Target, a DUF5072 domain-containing protein: MYKQLGLVDLISAIQKKVQDNTGAKCYDSVPDNAPSPFYFAEVIGKRPAHSKTMWRDIFTVWIHAIAEPGGSSVQIYELIQNLEEALSEDIELPEGFDLIMQTNNGVQTIKTDETNEKHAVLAYEFMICYGFKCKI

Starting design, an 87-residue minibinder: SQEIVDELIEKIREHMRDSEELVVDDPENYEADLEEGKQDIMLWIGAKVRKYKLSKEEKREIEREFEKDFKKQRKEVKRRVEEKRNQ

The site comprised three stretches of the target: S51 to R56, F132 to K135, and the strand D98 to M101 with nearby E89 and D90. The binder's first helix lay mainly along F132 to K135. On its second helix, D40 met target S51, T53, M54 and R56, W44 rested against target M54, D98 and F132, and R50 reached target D90 and the backbone of L99 and I100. All structures and binding outcomes described here were computed, not measured.

Each mutant was made from the template, meaning the best design so far, and compared with it. Substitutions always refer to the binder.

## Mutant 1: E21R+A47V

In this model, E21R+A47V appeared to leave the binder far worse at binding. Arginine lost the contact that E21 had made with target K135, plausibly through charge repulsion, and the salt bridge from binder D25 to that lysine also disappeared. Valine touched target D98 as well as I100. Neither substitution was isolated, and neither was kept.

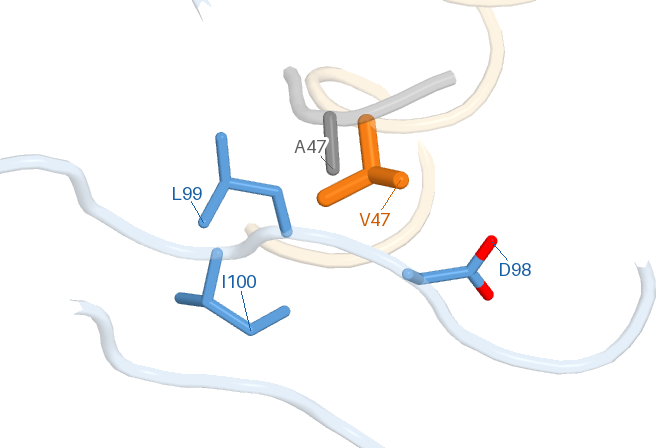
A47V beside target D98, L99 and I100, with the old side chain gray, the new one orange and target residues blue. Only one of the repeated predictions is pictured each time, with dashes for its possible hydrogen bonds; a bond that most other predictions lack is treated as absent in the text.

## Mutant 2: H15K+D18N

Compared with the template, the binder carrying H15K+D18N showed a gain in predicted affinity. In the first helix, K15 kept histidine's contact with target F132 but not T53, while N18 stayed against target C134. Binder E36 gained packing and a backbone hydrogen bond with target K52, so the benefit may have been indirect. Both substitutions were carried forward.

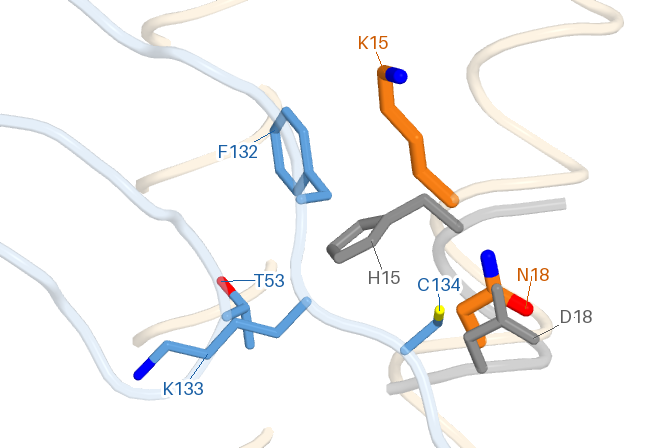
H15K+D18N with target T53, F132, K133 and C134.

## Mutant 3: A47R

A47R probably impaired binding severely, according to the prediction. Alanine had only grazed target D98, L99 and I100, and with arginine the binder could not be placed reliably. A long side chain may not have fitted so close to that strand. The template was unchanged.

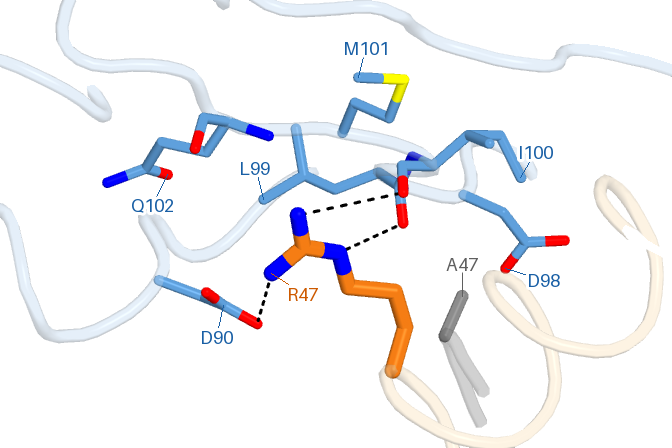
A47R with target D90 and D98 to Q102.

## Mutant 4: L22K+R50H

My reading of the prediction was that L22K+R50H greatly weakened binding. No dependable complex emerged, so only the old contacts offered clues. L22 had lain against target K133, C134 and K135, where another lysine might be repelled. Histidine, shorter than arginine and mostly neutral, seemed unlikely to preserve the bonds from R50 to target D90, L99 and I100. The pair was discarded.

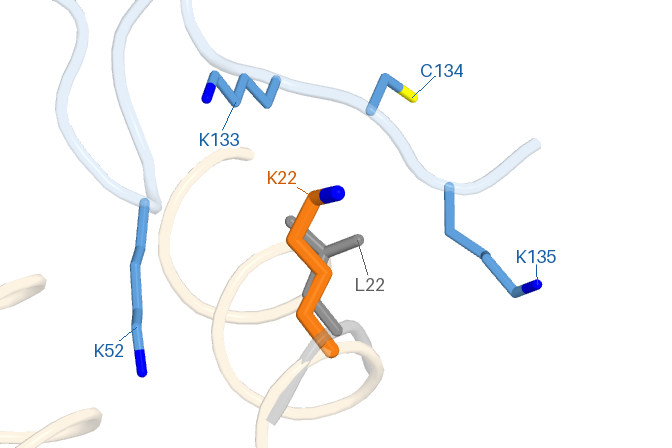
L22K with target K52, K133, C134 and K135.

## Mutant 5: A47S

As modelled, A47S appeared to make the binder better at binding. Where alanine had made only glancing contact, serine packed against target I100 and hydrogen-bonded to the backbone of L99. Binder R50 also gained packing with target D90. A small hydroxyl-bearing side chain presumably reached the strand without crowding it. S47 entered the template.

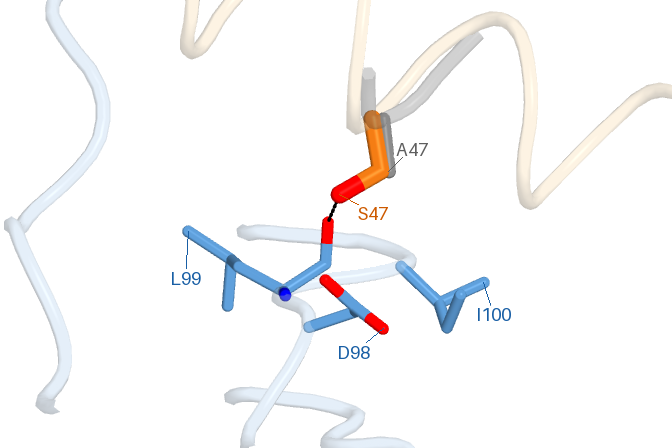
A47S beside target D98, L99 and I100.

## Mutant 6: S19T

Relative to the template, S19T produced no appreciable change in predicted affinity. Serine and threonine both merely brushed target T53 from the first helix, so the added methyl group apparently found little to do. The template kept serine.

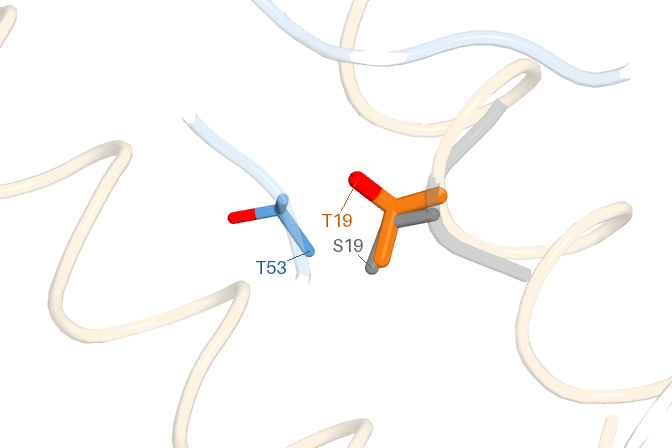
S19T near target T53.

## Mutant 7: E21Y+L22Y+D40Y

E21Y+L22Y+D40Y was predicted to impair binding severely and was not retained. No trustworthy arrangement of the complex was obtained. Bulky rings replaced two residues touching target K135, along with the aspartate that had hydrogen-bonded to target S51 and T53 and paired with R56. Crowding and loss of charge were both plausible causes.

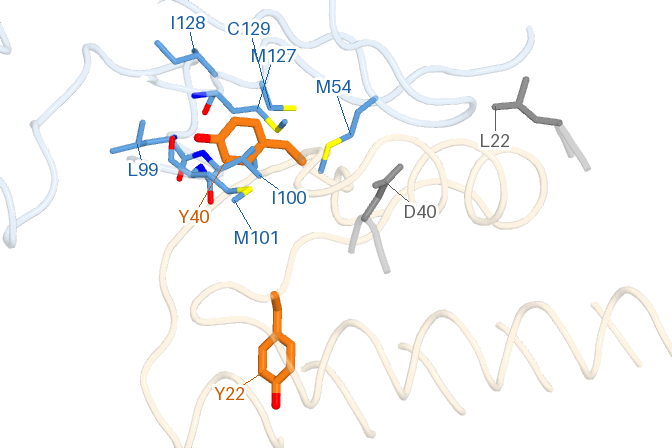
D40Y+L22Y laid onto the earlier design's pose, with target residues including M54, L99, I100 and M101.

## Mutant 8: E36D+D40S+I41V

I inferred from the model that E36D+D40S+I41V weakened binding greatly. Each substitution shortened a second-helix side chain. D36 lost the hydrogen bond to the backbone of target K52, and V41 scarcely reached target F132. S40 still met target S51 and M54 but lost the bonds to T53 and R56. This face seemed to need its original reach, and the template stood.

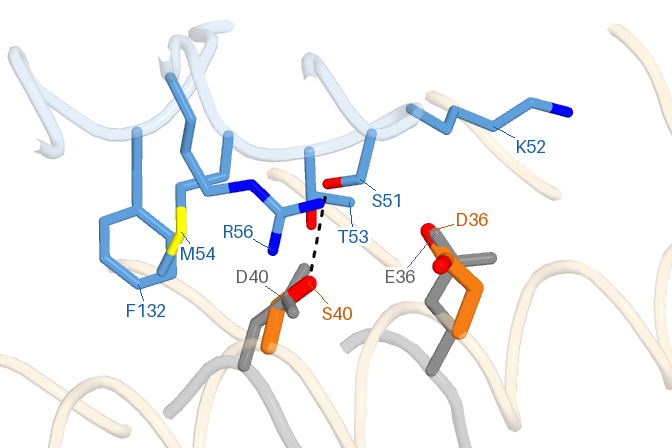
D40S+E36D with target S51 to M54, R56 and F132.

## Mutant 9: K15E+L22F+E36F

In this model, K15E+L22F+E36F appeared to leave the binder worse at binding. E15 still touched target F132, but F22 retained only C134 from leucine's contacts along target K133 to K135. F36 rested against target K52 without glutamate's hydrogen bond, and binder E21 lost target K135. These losses may have outweighed any benefit from the rings. The mutant was dropped.

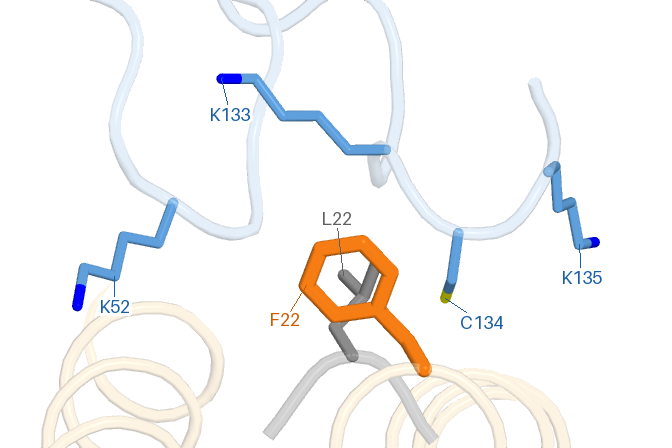
L22F with target K52 and K133 to K135.

## Mutant 10: S19T+P27Q+K48Q

Against the template, the binder carrying S19T+P27Q+K48Q gained predicted affinity and took its place. Q48 exchanged a salt bridge with target D98 for a hydrogen bond, T19 still only skimmed target T53, and loop position 27 made no lasting contact either way. Binder D40 gained contact with target F132, while binder S47 lost its hydrogen bond to target L99. The contacts did not clearly explain the improvement.

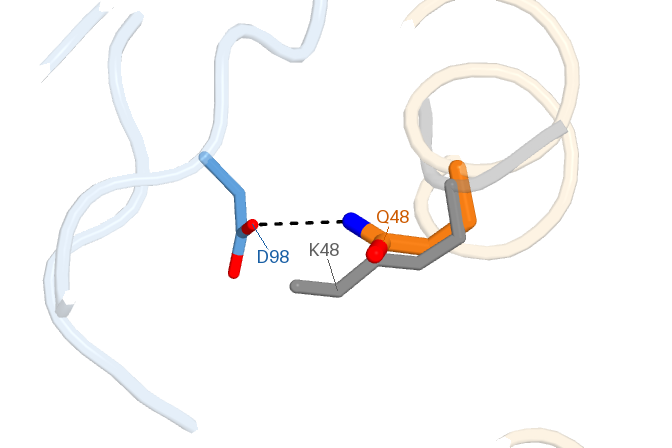
K48Q beside target D98.

## Mutant 11: K15Q+L22V

By computation, K15Q+L22V probably impaired binding heavily. Q15 remained on target F132, but V22 hardly reached target K135 and gave up leucine's broader packing. Binder N18 lost target C134, and binder D40 and I41 lost target F132. The shorter valine was the likelier cause, although it was not tested alone. Neither change was kept.

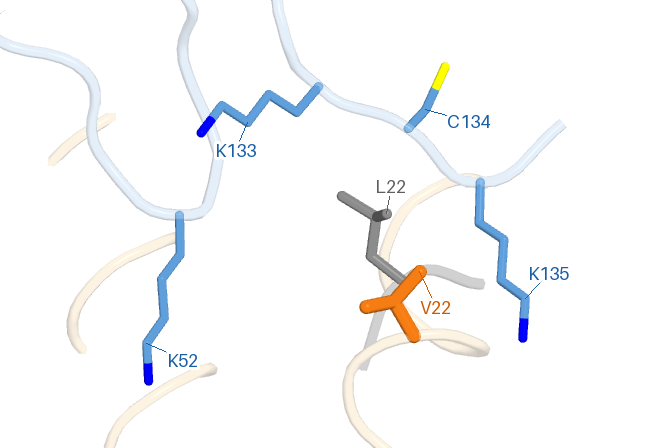
L22V with target K52 and K133 to K135.

## Mutant 12: D33G+S47E+Q48H

My expectation from the model was that D33G+S47E+Q48H made binding far weaker. Glycine removed the salt bridge to target K52, E47 placed a negative charge beside target D98, and H48 lost the hydrogen bond to that aspartate. Binder R50 and K53 also lost their bonds to target L99 and E89, respectively. New packing elsewhere apparently could not compensate, and the mutant was rejected.

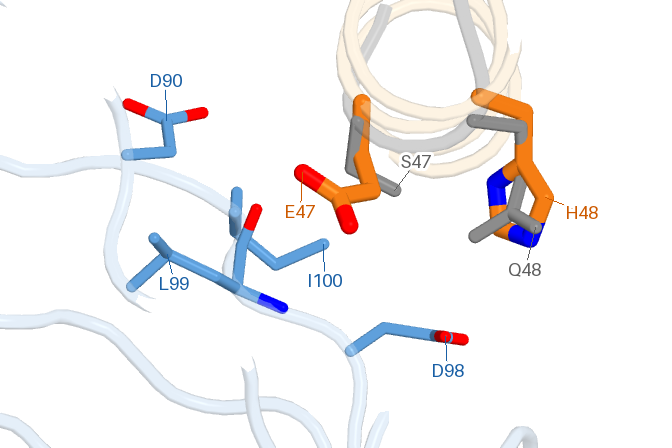
S47E+Q48H with target D90, D98, L99 and I100.

## Mutant 13: E21L+D33L+D40E

As modelled, E21L+D33L+D40E appeared to leave a much poorer binder. L21 largely withdrew from target K135, and L33 touched target K52 but could not pair with its charge. E40 preserved aspartate's polar bonds, though not its contact with target F132, while binder E36 lost its hydrogen bond to target K52. Poorer engagement of these lysines may have been responsible. The template remained.

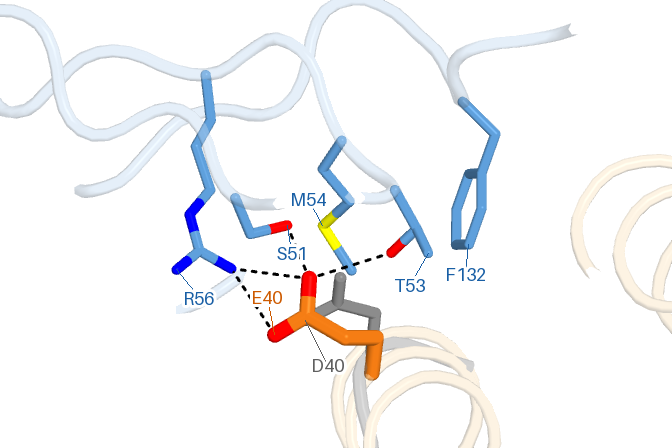
D40E with target S51, T53, M54, R56 and F132.

## Mutant 14: E7M

Compared with the template, the binder carrying E7M showed essentially the same predicted affinity. Neither side chain at this first-helix position made steady contact with the target, which probably explained the indifference. It was not adopted.

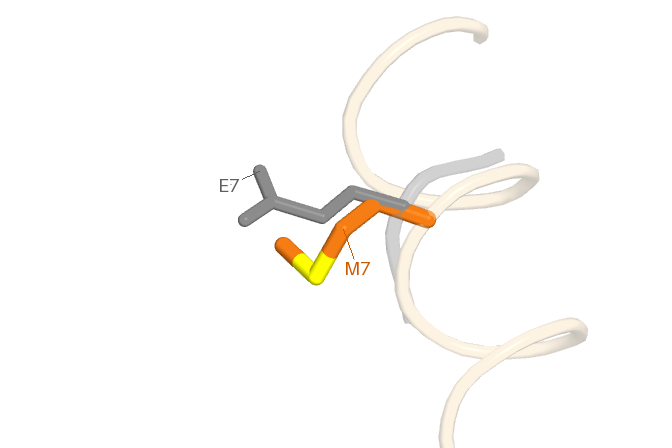
E7M, with no target residue close enough to be drawn.

## Mutant 15: K11N+W44I

K11N+W44I was predicted to impair binding sharply and was discarded. Position 11 made no stable contact before or after. I44 packed against target M54, D98, I100 and F132 but could not replace tryptophan's hydrogen bond to D98. Loss of the indole ring, which offers both a broad surface and a donor, seemed the likelier cause.

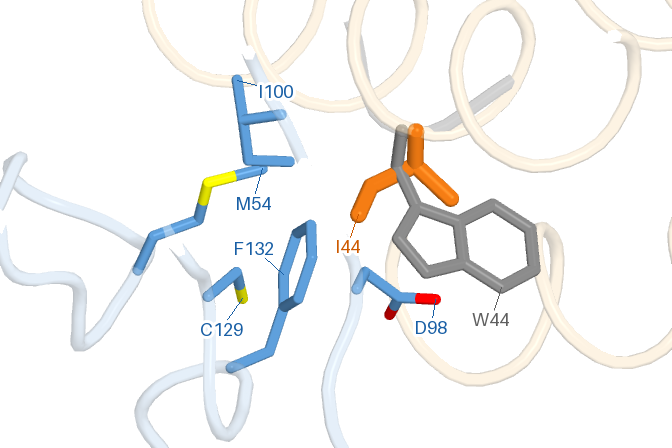
W44I with target M54, D98, I100, C129 and F132.

## Mutant 16: D6N+E21Q+V23F

My reading of the prediction was that D6N+E21Q+V23F strengthened binding. Position 6 remained out of contact, and Q21 kept glutamate's packing against target K135. F23 reached target T53, which valine had not. Binder T19 settled against target T53 and F132, and binder N18 formed a backbone-to-backbone hydrogen bond with target K135, although binder L22 lost target C134. The first helix seemed better seated, and all three substitutions were carried forward.

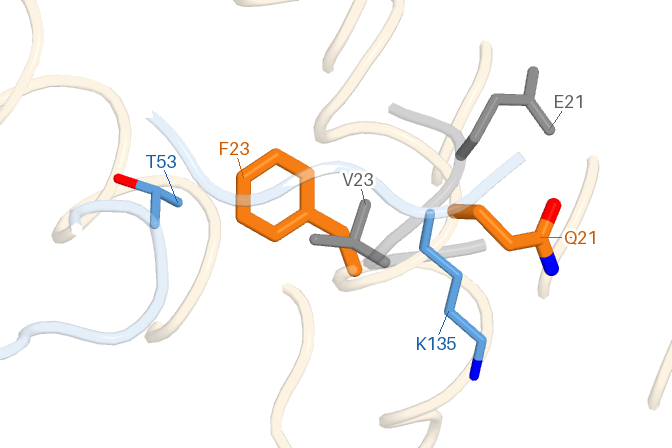
E21Q+V23F with target T53 and K135.

## Mutant 17: F23Q

In this model, F23Q appeared to make the binder worse at binding. Glutamine lost the ring's contact with target T53. This single substitution suggested that aromatic packing had contributed to the preceding gain, and F23 was retained.

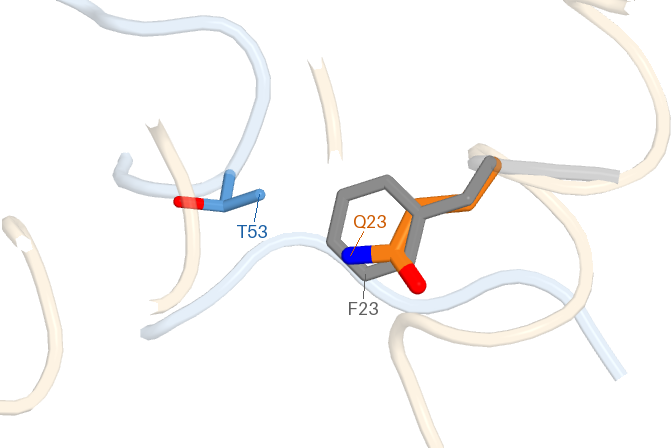
F23Q near target T53.

## Mutant 18: K15F+T19A+K53N

Relative to the template, K15F+T19A+K53N brought a large loss of predicted affinity. F15 still met target F132, but A19 surrendered threonine's packing against target T53 and F132. In a binder loop, N53 lost the salt bridge to target E89. Either loss could have mattered, and the mutant was set aside.

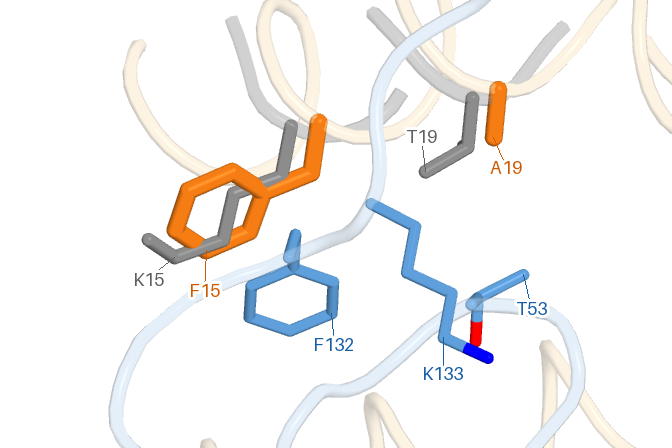
T19A+K15F with target T53, F132 and K133.

## Mutant 19: N18D

N18D probably made no difference to computed binding. Both residues packed against target C134 and kept the hydrogen bond to target K135, which involved only backbone atoms. The reversion hinted that H15K had mattered more in mutant 2, although the background had since changed. N18 was kept.

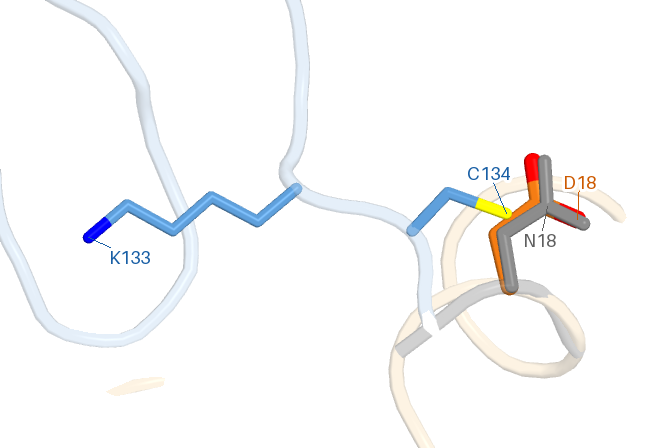
N18D beside target K133 and C134.

## The resulting design

Mutant 16 was the best design overall, with far better predicted binding than the start. It carried D6N+H15K+D18N+S19T+E21Q+V23F+P27Q+A47S+K48Q.

Final sequence: SQEIVNELIEKIREKMRNTEQLFVDDQENYEADLEEGKQDIMLWIGSQVRKYKLSKEEKREIEREFEKDFKKQRKEVKRRVEEKRNQ

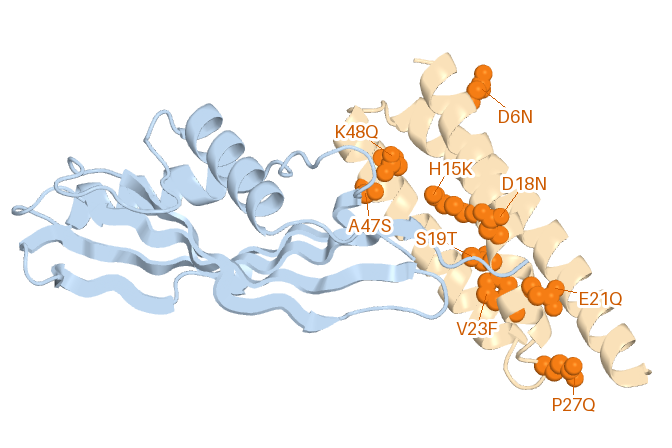
The whole final complex, with the target pale blue, the binder pale orange and side chains that differ from the start as orange spheres.

## What the predictions favored

On the binder's second helix, the predictions favored acidic D33 and E36 beside target K52, and D40 among target S51, T53 and R56. They also favored tryptophan at 44 against target D98 and F132, a hydrogen-bonding partner for D98 at 48, and basic R50 and loop K53 opposite target D90 and E89. Most of this evidence came from combined substitutions, so individual contributions remained uncertain. Single substitutions gave firmer support to a small serine at 47, beside the target strand, and to phenylalanine at 23, against target T53.

Elsewhere on the first helix, the favored pattern placed K15 and T19 against target F132, and Q21 and L22 against target K135. The predictions argued against bulky or charged residues at 47, replacing L22 or W44, shortening or neutralizing the second helix's contacting acids, and adding positive charge beside target K135.